The starting design was an 84-residue helical minibinder that lay against its target mainly through its second helix. The target was a YbaK/aminoacyl-tRNA synthetase-associated domain-containing protein from a Candidatus Woesearchaeota archaeon.

Target: MTVHDDIIAVLDREGVDYTLLEHDHVHTSNDAAKVRGTKLEEAAKALVLEAKNDGERFVFMCVVNGHRRVDLKKVKLLIGTKNASLAHPDTVFERTGCKVGTVPPFPALLGLKGYADEAILEQEHVVFSAASHYKSVRMRSEDWLRVSGCTLAAIGKN

Starting binder: MSKAEKIFYDLQEEVYEAVYEGEDAASLKVDELEDRIEDLGIDEDDEIYKDLLDKIEKLSKDIEKFFKGNKEEMLKGIKELKNQ

In silico complex, binder last:
């Protein structure tokens, strides 16, 4: 079973409406929305971060809209840490089974604590990688939040 | 070279490496760089500190331009780093 198959299984089990989009290779470029045929604002970008406190390492996910960015200062305040950074690509693969750029915003499925920026619900729909450079899912944002395991928090900026 | 300058150049290299991962990765590394410099508690009037803040701002803008399609500035910086 692939991470892609696990995502689809979650969505089917929960009975949510979704659209599976198949497309040309999506990089983390500004062209992602164009390749998908969707609005930039609808993108849900999953970034895997890590923090260290006294030798203890925490790996977690932050999700923000396509037109916004993660605010590292807000994340550090939320987590209660002085040190936070983007997780190394090897750590991302080790913890998620996904390559950087294909990580889906389903932290519970991936065994990670996850936070979604509060602004994400300003969009009626979200679109995100389905653990592939070639496949994405579009669904209602409220349904996504409910099934993904994210906690809403003020973590974004632009 | 000062401690602040060493931190800047070490993390600047990491920013350029993060460009290959994407805009969000590069932007987060710039944020990390800024945080590290600010945490040093250097006097706001210190000339080296002011210079580094200007360099950080320029780096942030270069990343934005690169991902909007103006790749010349970032590719130039990457090339210069690899040639050192």
């Amino acid at each position: 079973m692939t991470v892609h198959d696990d995502i689809i299984a979650v969505l089917d089990r929960e009975g949510v409406d979704y659209t599976l989009l198949e497309h040309d290779h999506v990089h983390t470029s500004n062209d992602a929305a164009k390749v998908r045929g969707t609005k930039l604002e609808e993108a849900a970008k999953a970034l895997v971060l890590e923090a260290k406190n006294d030798g203890e390492r925490f790996v977690f996910m932050c999700v923000v809209n396509g037109h916004r960015r993660v605010d590292l200062k807000k994340v550090k305040l939320l987590i209660g840490t002085k040190n936070a950074s983007l997780a190394h690509p090897d750590t991302v693969f080790e913890r998620t089974g996904c390559k950087v750029g294909t990580v889906p915003p389903f932290p519970a499925l991936l065994g990670l604590k996850g936070y979604a920026d509060e602004a994400i619900l300003e969009q009626e729909h979200v679109v995100f990688s389905a653990a592939s450079h070639y496949k994405s899912v579009r669904m209602r944002s409220e349904d996504w939040l409910r099934v993904s395991g994210c906690t809403l928090a003020a973590i974004g900026k632009n | 070279m000062s401690k602040a300058e060493k931190i800047f150049y070490d993390l600047q290299e990491e920013v350029y490496e993060a460009v290959y991962e994407g805009e969000d990765a590069a932007s987060l590394k710039v944020d990390e760089l800024e945080d590290r410099i600010e945490d040093l508690g250097i006097d706001e009037d210190d000339e080296i500190y002011k210079d580094l803040l200007d360099k950080i701002e320029k780096l942030s803008k270069d990343i934005e331009k690169f991902f909007k399609g103006n790749k010349e500035e970032m590719l130039k910086g990457i090339k210069e780093l690899k040639n050192q």

All structures and binding outcomes here were computed, and none was measured.

Binder L28 sat against a hydrophobic patch formed by target L49, V70, L72 and L86. Around it, binder D24, D31, D35 and E38 paired with target K45, K157, K76 and K73, respectively. Binder S27 hydrogen-bonded to target R69, and F67 in helix 3 made a backbone hydrogen bond to target N30. Each variant was built on the baseline, meaning the best design so far, and compared with it.

E21A shortened a helix 1 glutamate that grazed target L86, P89 and V100. The variant ranked about the same and was set aside. Alanine only brushed V100, and the bond from binder S27 to target R69 disappeared, so these contacts apparently contributed little.

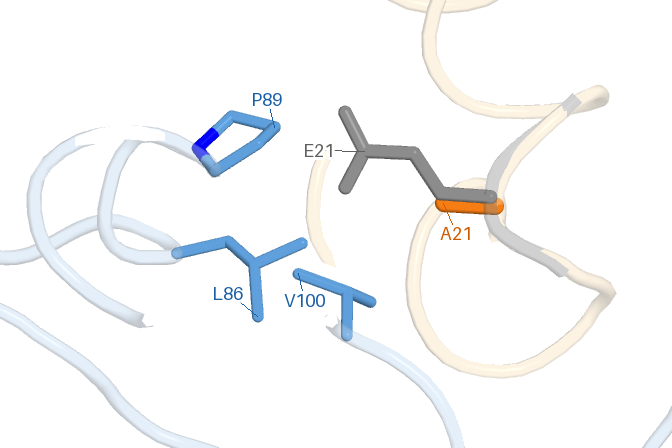
E21A beside target L86, P89 and V100, with the old side chain gray, the new one orange and target residues blue. In every panel, a dashed line is a polar contact in that particular model; some don't hold up in repeat predictions, and the text doesn't count them.

E23D+L28A changed a glutamate at the fringe of target N30 and the leucine on the hydrophobic patch. It ranked far lower, with no reliable binding pose. Alanine probably left the patch uncovered, though the two mutations were not separated.

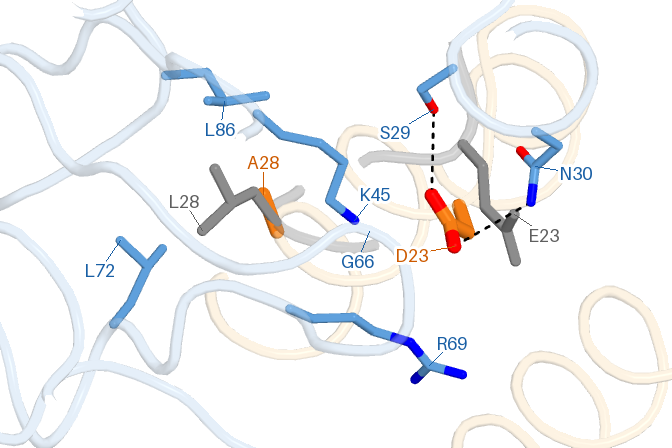
E23D+L28A with target N30, K45, R69, L72 and L86.

L28F+D31H enlarged that same leucine and replaced the aspartate that touched target L72 and paired with K157. This pair also ranked far lower and could not be placed confidently. Either the added bulk or the lost negative charge could have been responsible.

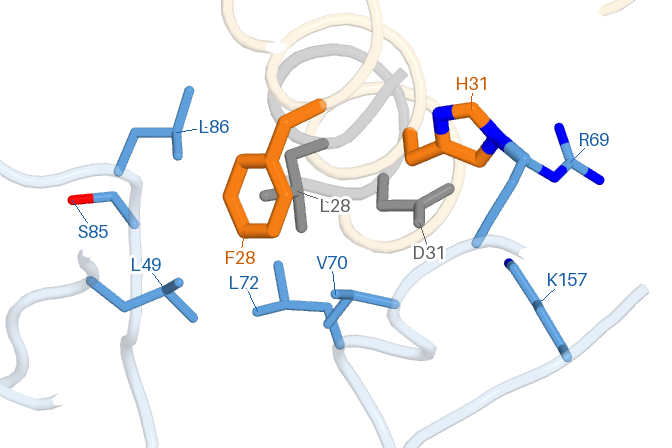
L28F+D31H among target L49, V70, L72, L86 and K157.

L28I put a leucine isomer against target L49, V70, L72 and L86. The ranking held level, and the baseline stayed. Isoleucine kept these contacts except L49, suggesting some tolerance for hydrophobic shape. Binder D31 gained a hydrogen bond to the target L72 backbone but came near the like-charged target D71, and binder S27 lost its bond.

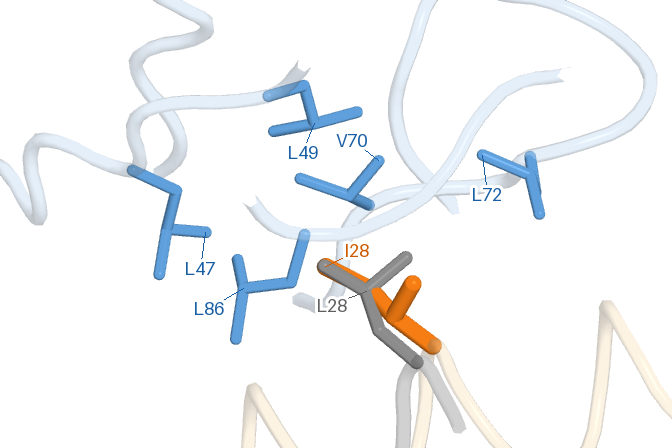
L28I facing target L47, L49, V70, L72 and L86.

A25M+E38K altered an alanine in light contact with target L86 and the glutamate paired with target K73. The result ranked far lower and lacked a dependable pose. Methionine may have crowded a tight spot, or the new lysine may have repelled K73.

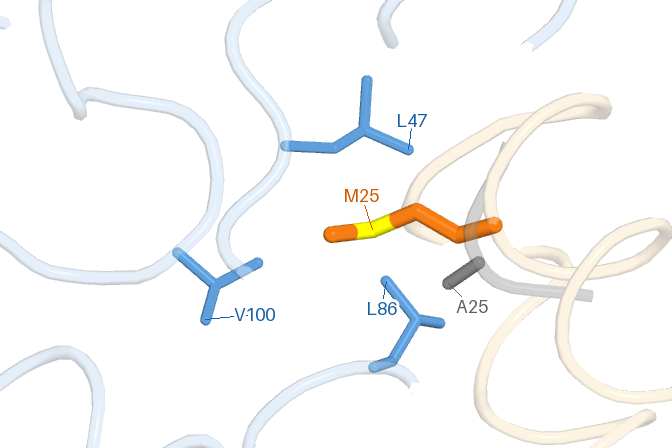
A25M near target L47, L86 and V100.

E32M replaced a glutamate that skimmed target L72 and S85. There was no real change in rank, so it was not kept. Methionine rested on S85, while binder D31 and S27 shifted as they had with L28I. The extra packing seemed to bring no net benefit.

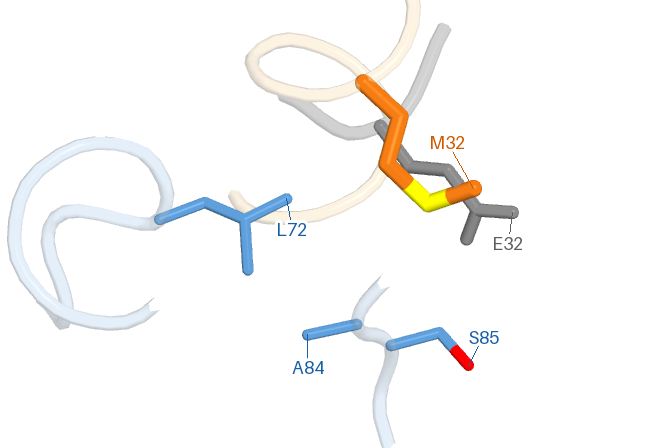
E32M beside target L72, A84 and S85.

E47D shortened a helix 3 residue with no regular target contact. It ranked alongside the baseline and was dropped. Aspartate kept the charge and likewise stayed clear of the target.

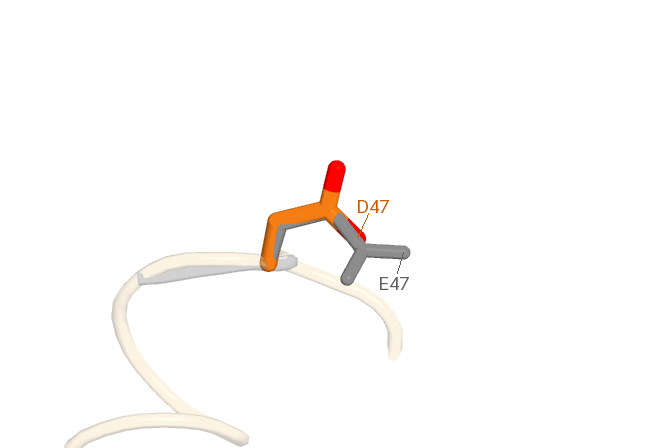
E47D with the old binder laid onto the new pose and no target residue close enough to draw.

K29R changed a helix 2 lysine that had no consistent partner on the target. This variant ranked higher and became the baseline. Arginine lay against target L86 and hydrogen-bonded to its backbone, probably helped by the reach and multiple donors of its guanidinium group. Binder E23 also gained a backbone hydrogen bond to target N30, and binder F67 packed against that residue.

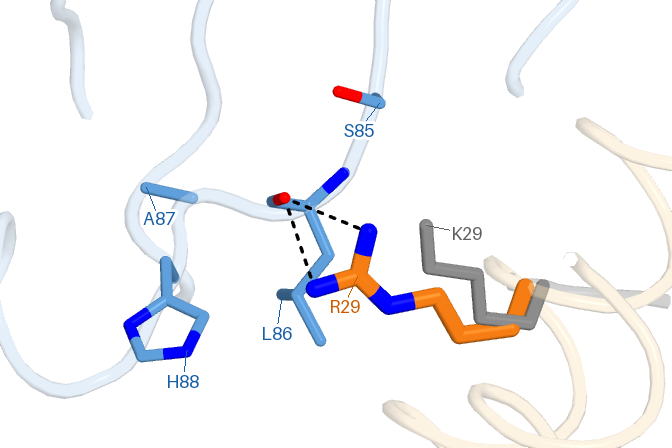
K29R alongside target S85, L86, A87 and H88.

D24N+L28A neutralized the aspartate paired with target K45 and trimmed the leucine, which now touched target V70, L72 and L86. It ranked far lower, and no convincing pose emerged. Both variants containing L28A had now fared this way, consistent with a need for hydrophobic bulk, although losing the salt bridge could also have mattered.

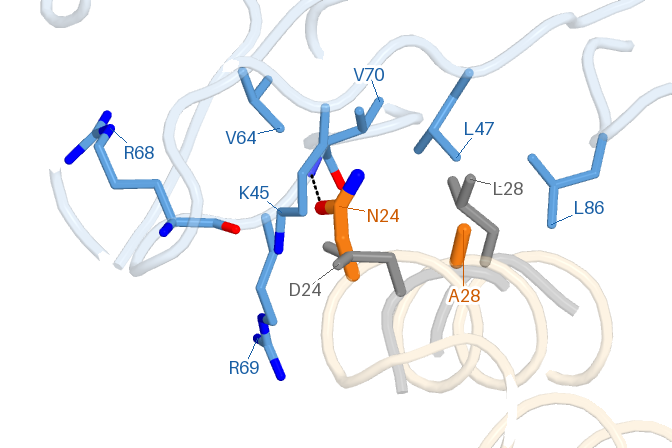
D24N+L28A with target K45, L47, V70 and L86.

D31E lengthened the aspartate that touched target L72 and paired with K157. The variant ranked lower. Glutamate kept both contacts and bonded to the L72 backbone, but it also pressed against the acidic target D71. Repulsion was a plausible cause, though aspartate had approached D71 in earlier variants without penalty, so the longer side chain may simply have fitted less well.

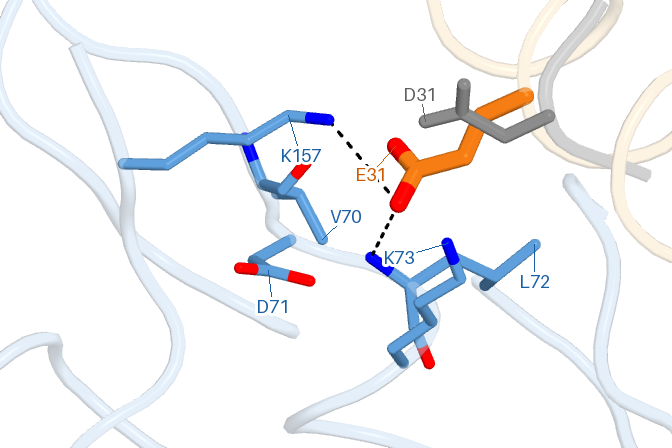
D31E near target D71, L72 and K157.

L28F+M74I combined an aromatic replacement for the leucine on target V70, L72 and L86 with a change to a helix 4 methionine off the interface. It ranked higher, and both mutations were carried forward. Phenylalanine held the old contacts and extended to target L47, L49 and S85, while I74 remained out of contact. Binder E32 bonded to the target L86 backbone, D35 packed on target L72 and D39 paired with target K76, although the recently gained N30 contacts went away.

Fuller coverage of the patch was the likeliest explanation, but M74I was never tested alone. The result also cast suspicion on D31H in the earlier L28F+D31H pair, with the caveat that the baseline had since changed.

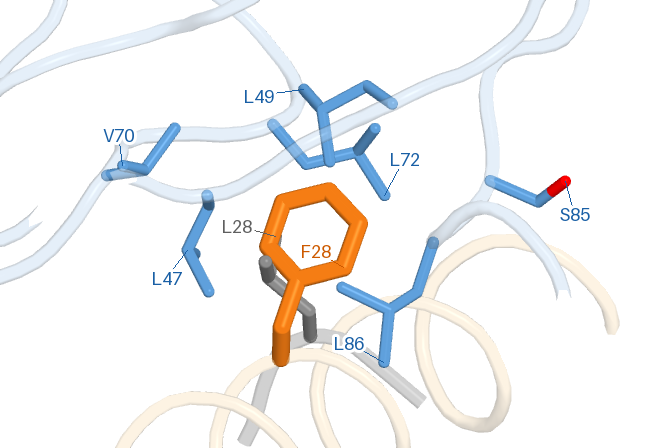
L28F against target L47, L49, V70, L72, S85 and L86.

R29Y+E38Y put tyrosines in place of the arginine on target L86 and the glutamate paired with target K73. The ranking fell far lower, with no trustworthy pose. Tyrosine could not supply the salt bridge and may not have reproduced arginine's backbone bond, but which loss mattered more was unclear.

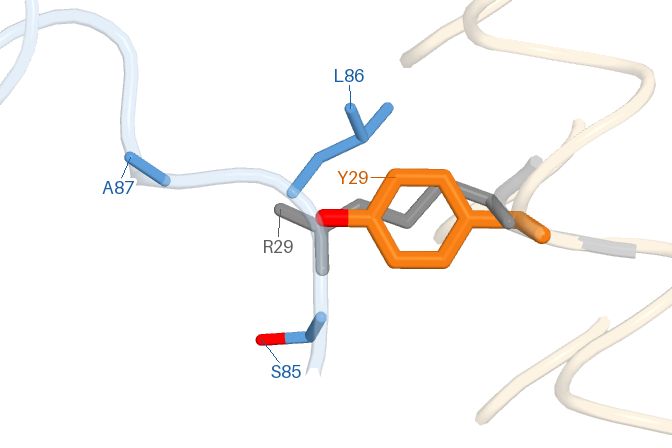
R29Y next to target S85, L86 and A87.

E17Q+S27L changed a helix 1 glutamate with no lasting target contact and a serine that by now only brushed target R69. Ranking higher, this variant took over as the baseline with both mutations. L27 packed against R69 and made a backbone hydrogen bond to it, while Q17 stayed off the interface. Binder D31 packed on target L72 and binder K71 on target H27, and D39 lost its salt bridge. Leucine probably suited the aliphatic stretch of the arginine side chain, though removing a charge at binder position 17 could have contributed.

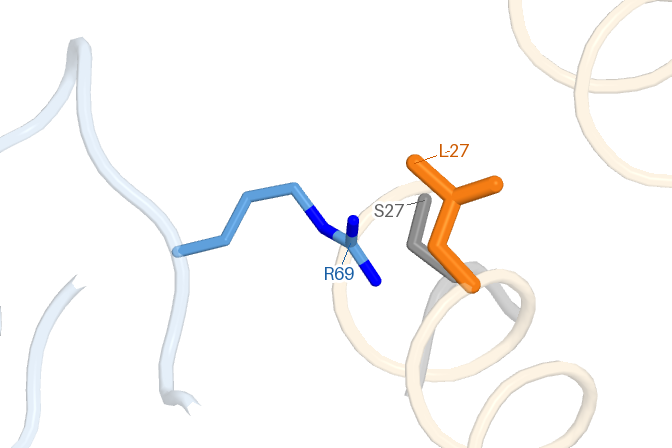
S27L beside target R69.

D31F+E32V made two acidic residues hydrophobic. Binder D31 had been touching target L72 and pairing with both R69 and K157, while E32 lay on target S85 and bonded to the L86 backbone. The variant ranked far lower and had no credible pose. Since E32M had been tolerated on an earlier baseline, D31F was the stronger suspect, but valine's poor helix propensity could also have hurt.

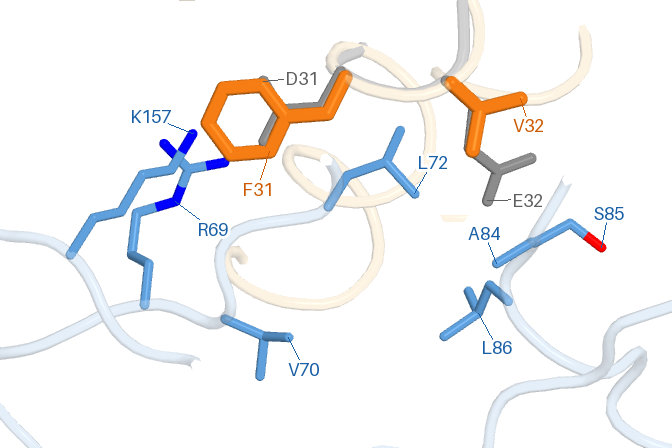
D31F+E32V laid onto the earlier design's pose, with target R69, L72, S85, L86 and K157.

E21Q+E72D neutralized the glutamate now resting on target P89 and V100 and shortened a helix 4 glutamate away from the target. The rank was essentially unchanged, and neither mutation was kept. Q21 packed the same way, D72 made no contact, and binder E32 added a hydrogen bond to target S85. As with E21A, the charge at position 21 appeared dispensable.

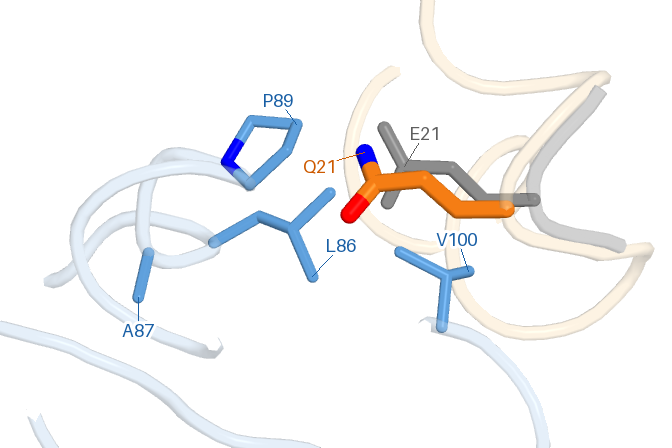
E21Q near target L86, P89 and V100.

E23D+F28Y shortened the glutamate bordering target N30 and added a hydroxyl to the ring on the hydrophobic patch. It ranked far lower, without a well-defined pose. Burying a hydroxyl among leucines and valine could have been costly. However, E23D appeared only in pairs that fared this badly, so it could not be cleared.

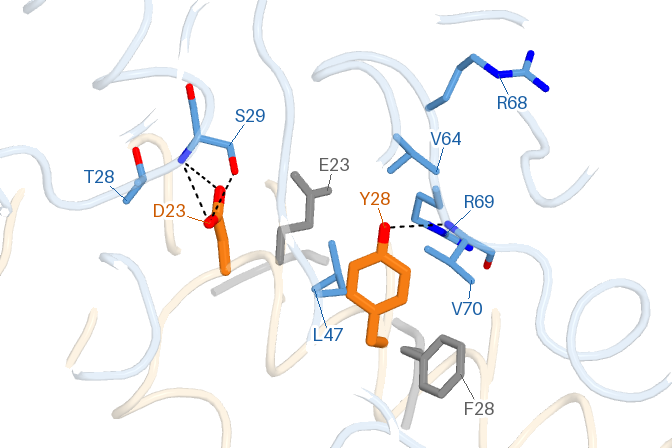
E23D+F28Y with target T28, S29, L47, R69 and V70.

G22S changed a loop glycine that made no persistent target contact. It ranked level with the baseline, which was retained. Serine found no partner either, and the loop seemed to accommodate it.

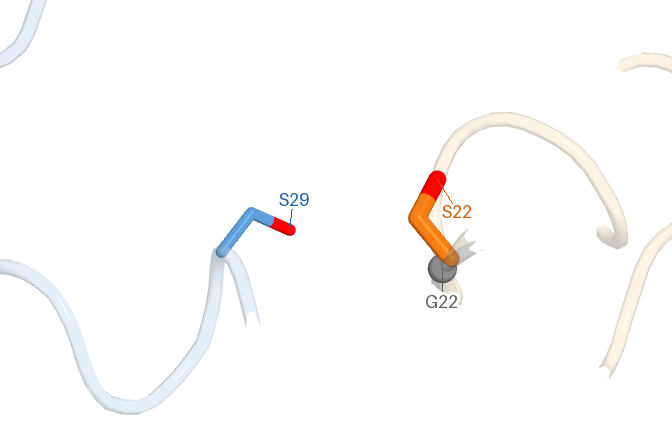
G22S near target S29.

The best design overall carried E17Q+S27L+L28F+K29R+M74I. It ranked far higher than the start, and its interface was predicted with confidence.

Final binder: MSKAEKIFYDLQEEVYQAVYEGEDAALFRVDELEDRIEDLGIDEDDEIYKDLLDKIEKLSKDIEKFFKGNKEEILKGIKELKNQ

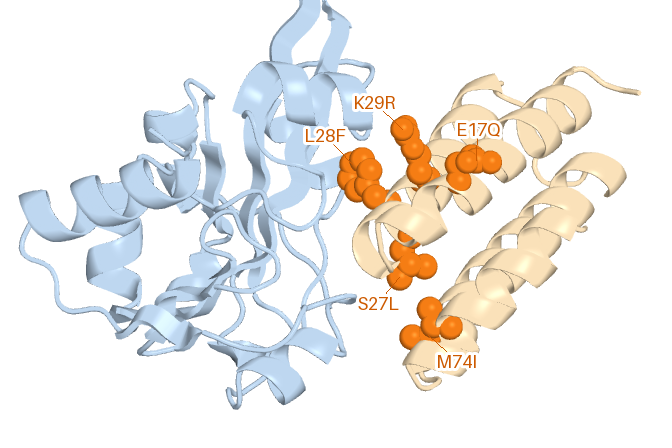
The final complex, with the target pale blue, the binder pale orange and side chains that differ from the start as orange spheres.

For this target, the predictions favored a helix with a hydrophobic center and acidic flanks. Binder position 28 carried the center, where leucine and isoleucine were comparable and the best designs used phenylalanine to cover target L47, L49, V70, L72 and L86. Beside it, they favored arginine at 29 for the target L86 backbone and, with less certain credit, leucine at 27 against target R69.

On the flanks, the favored design kept binder D24 for target K45, D31 for R69 and K157, D35 for K76 and E38 for K73. Position 31 appeared to need a short acid, since even glutamate ranked lower. Binder E21, A25, E32, F67 and K71 supplied peripheral contacts, with some room for substitution at 21 and 32.

The predictions argued against alanine or tyrosine at binder position 28, removing the acids at 24, 31 or 38, and perhaps E23D, A25M, R29Y or E32V. All of those warnings came from paired mutations, so the individual blame remained an inference.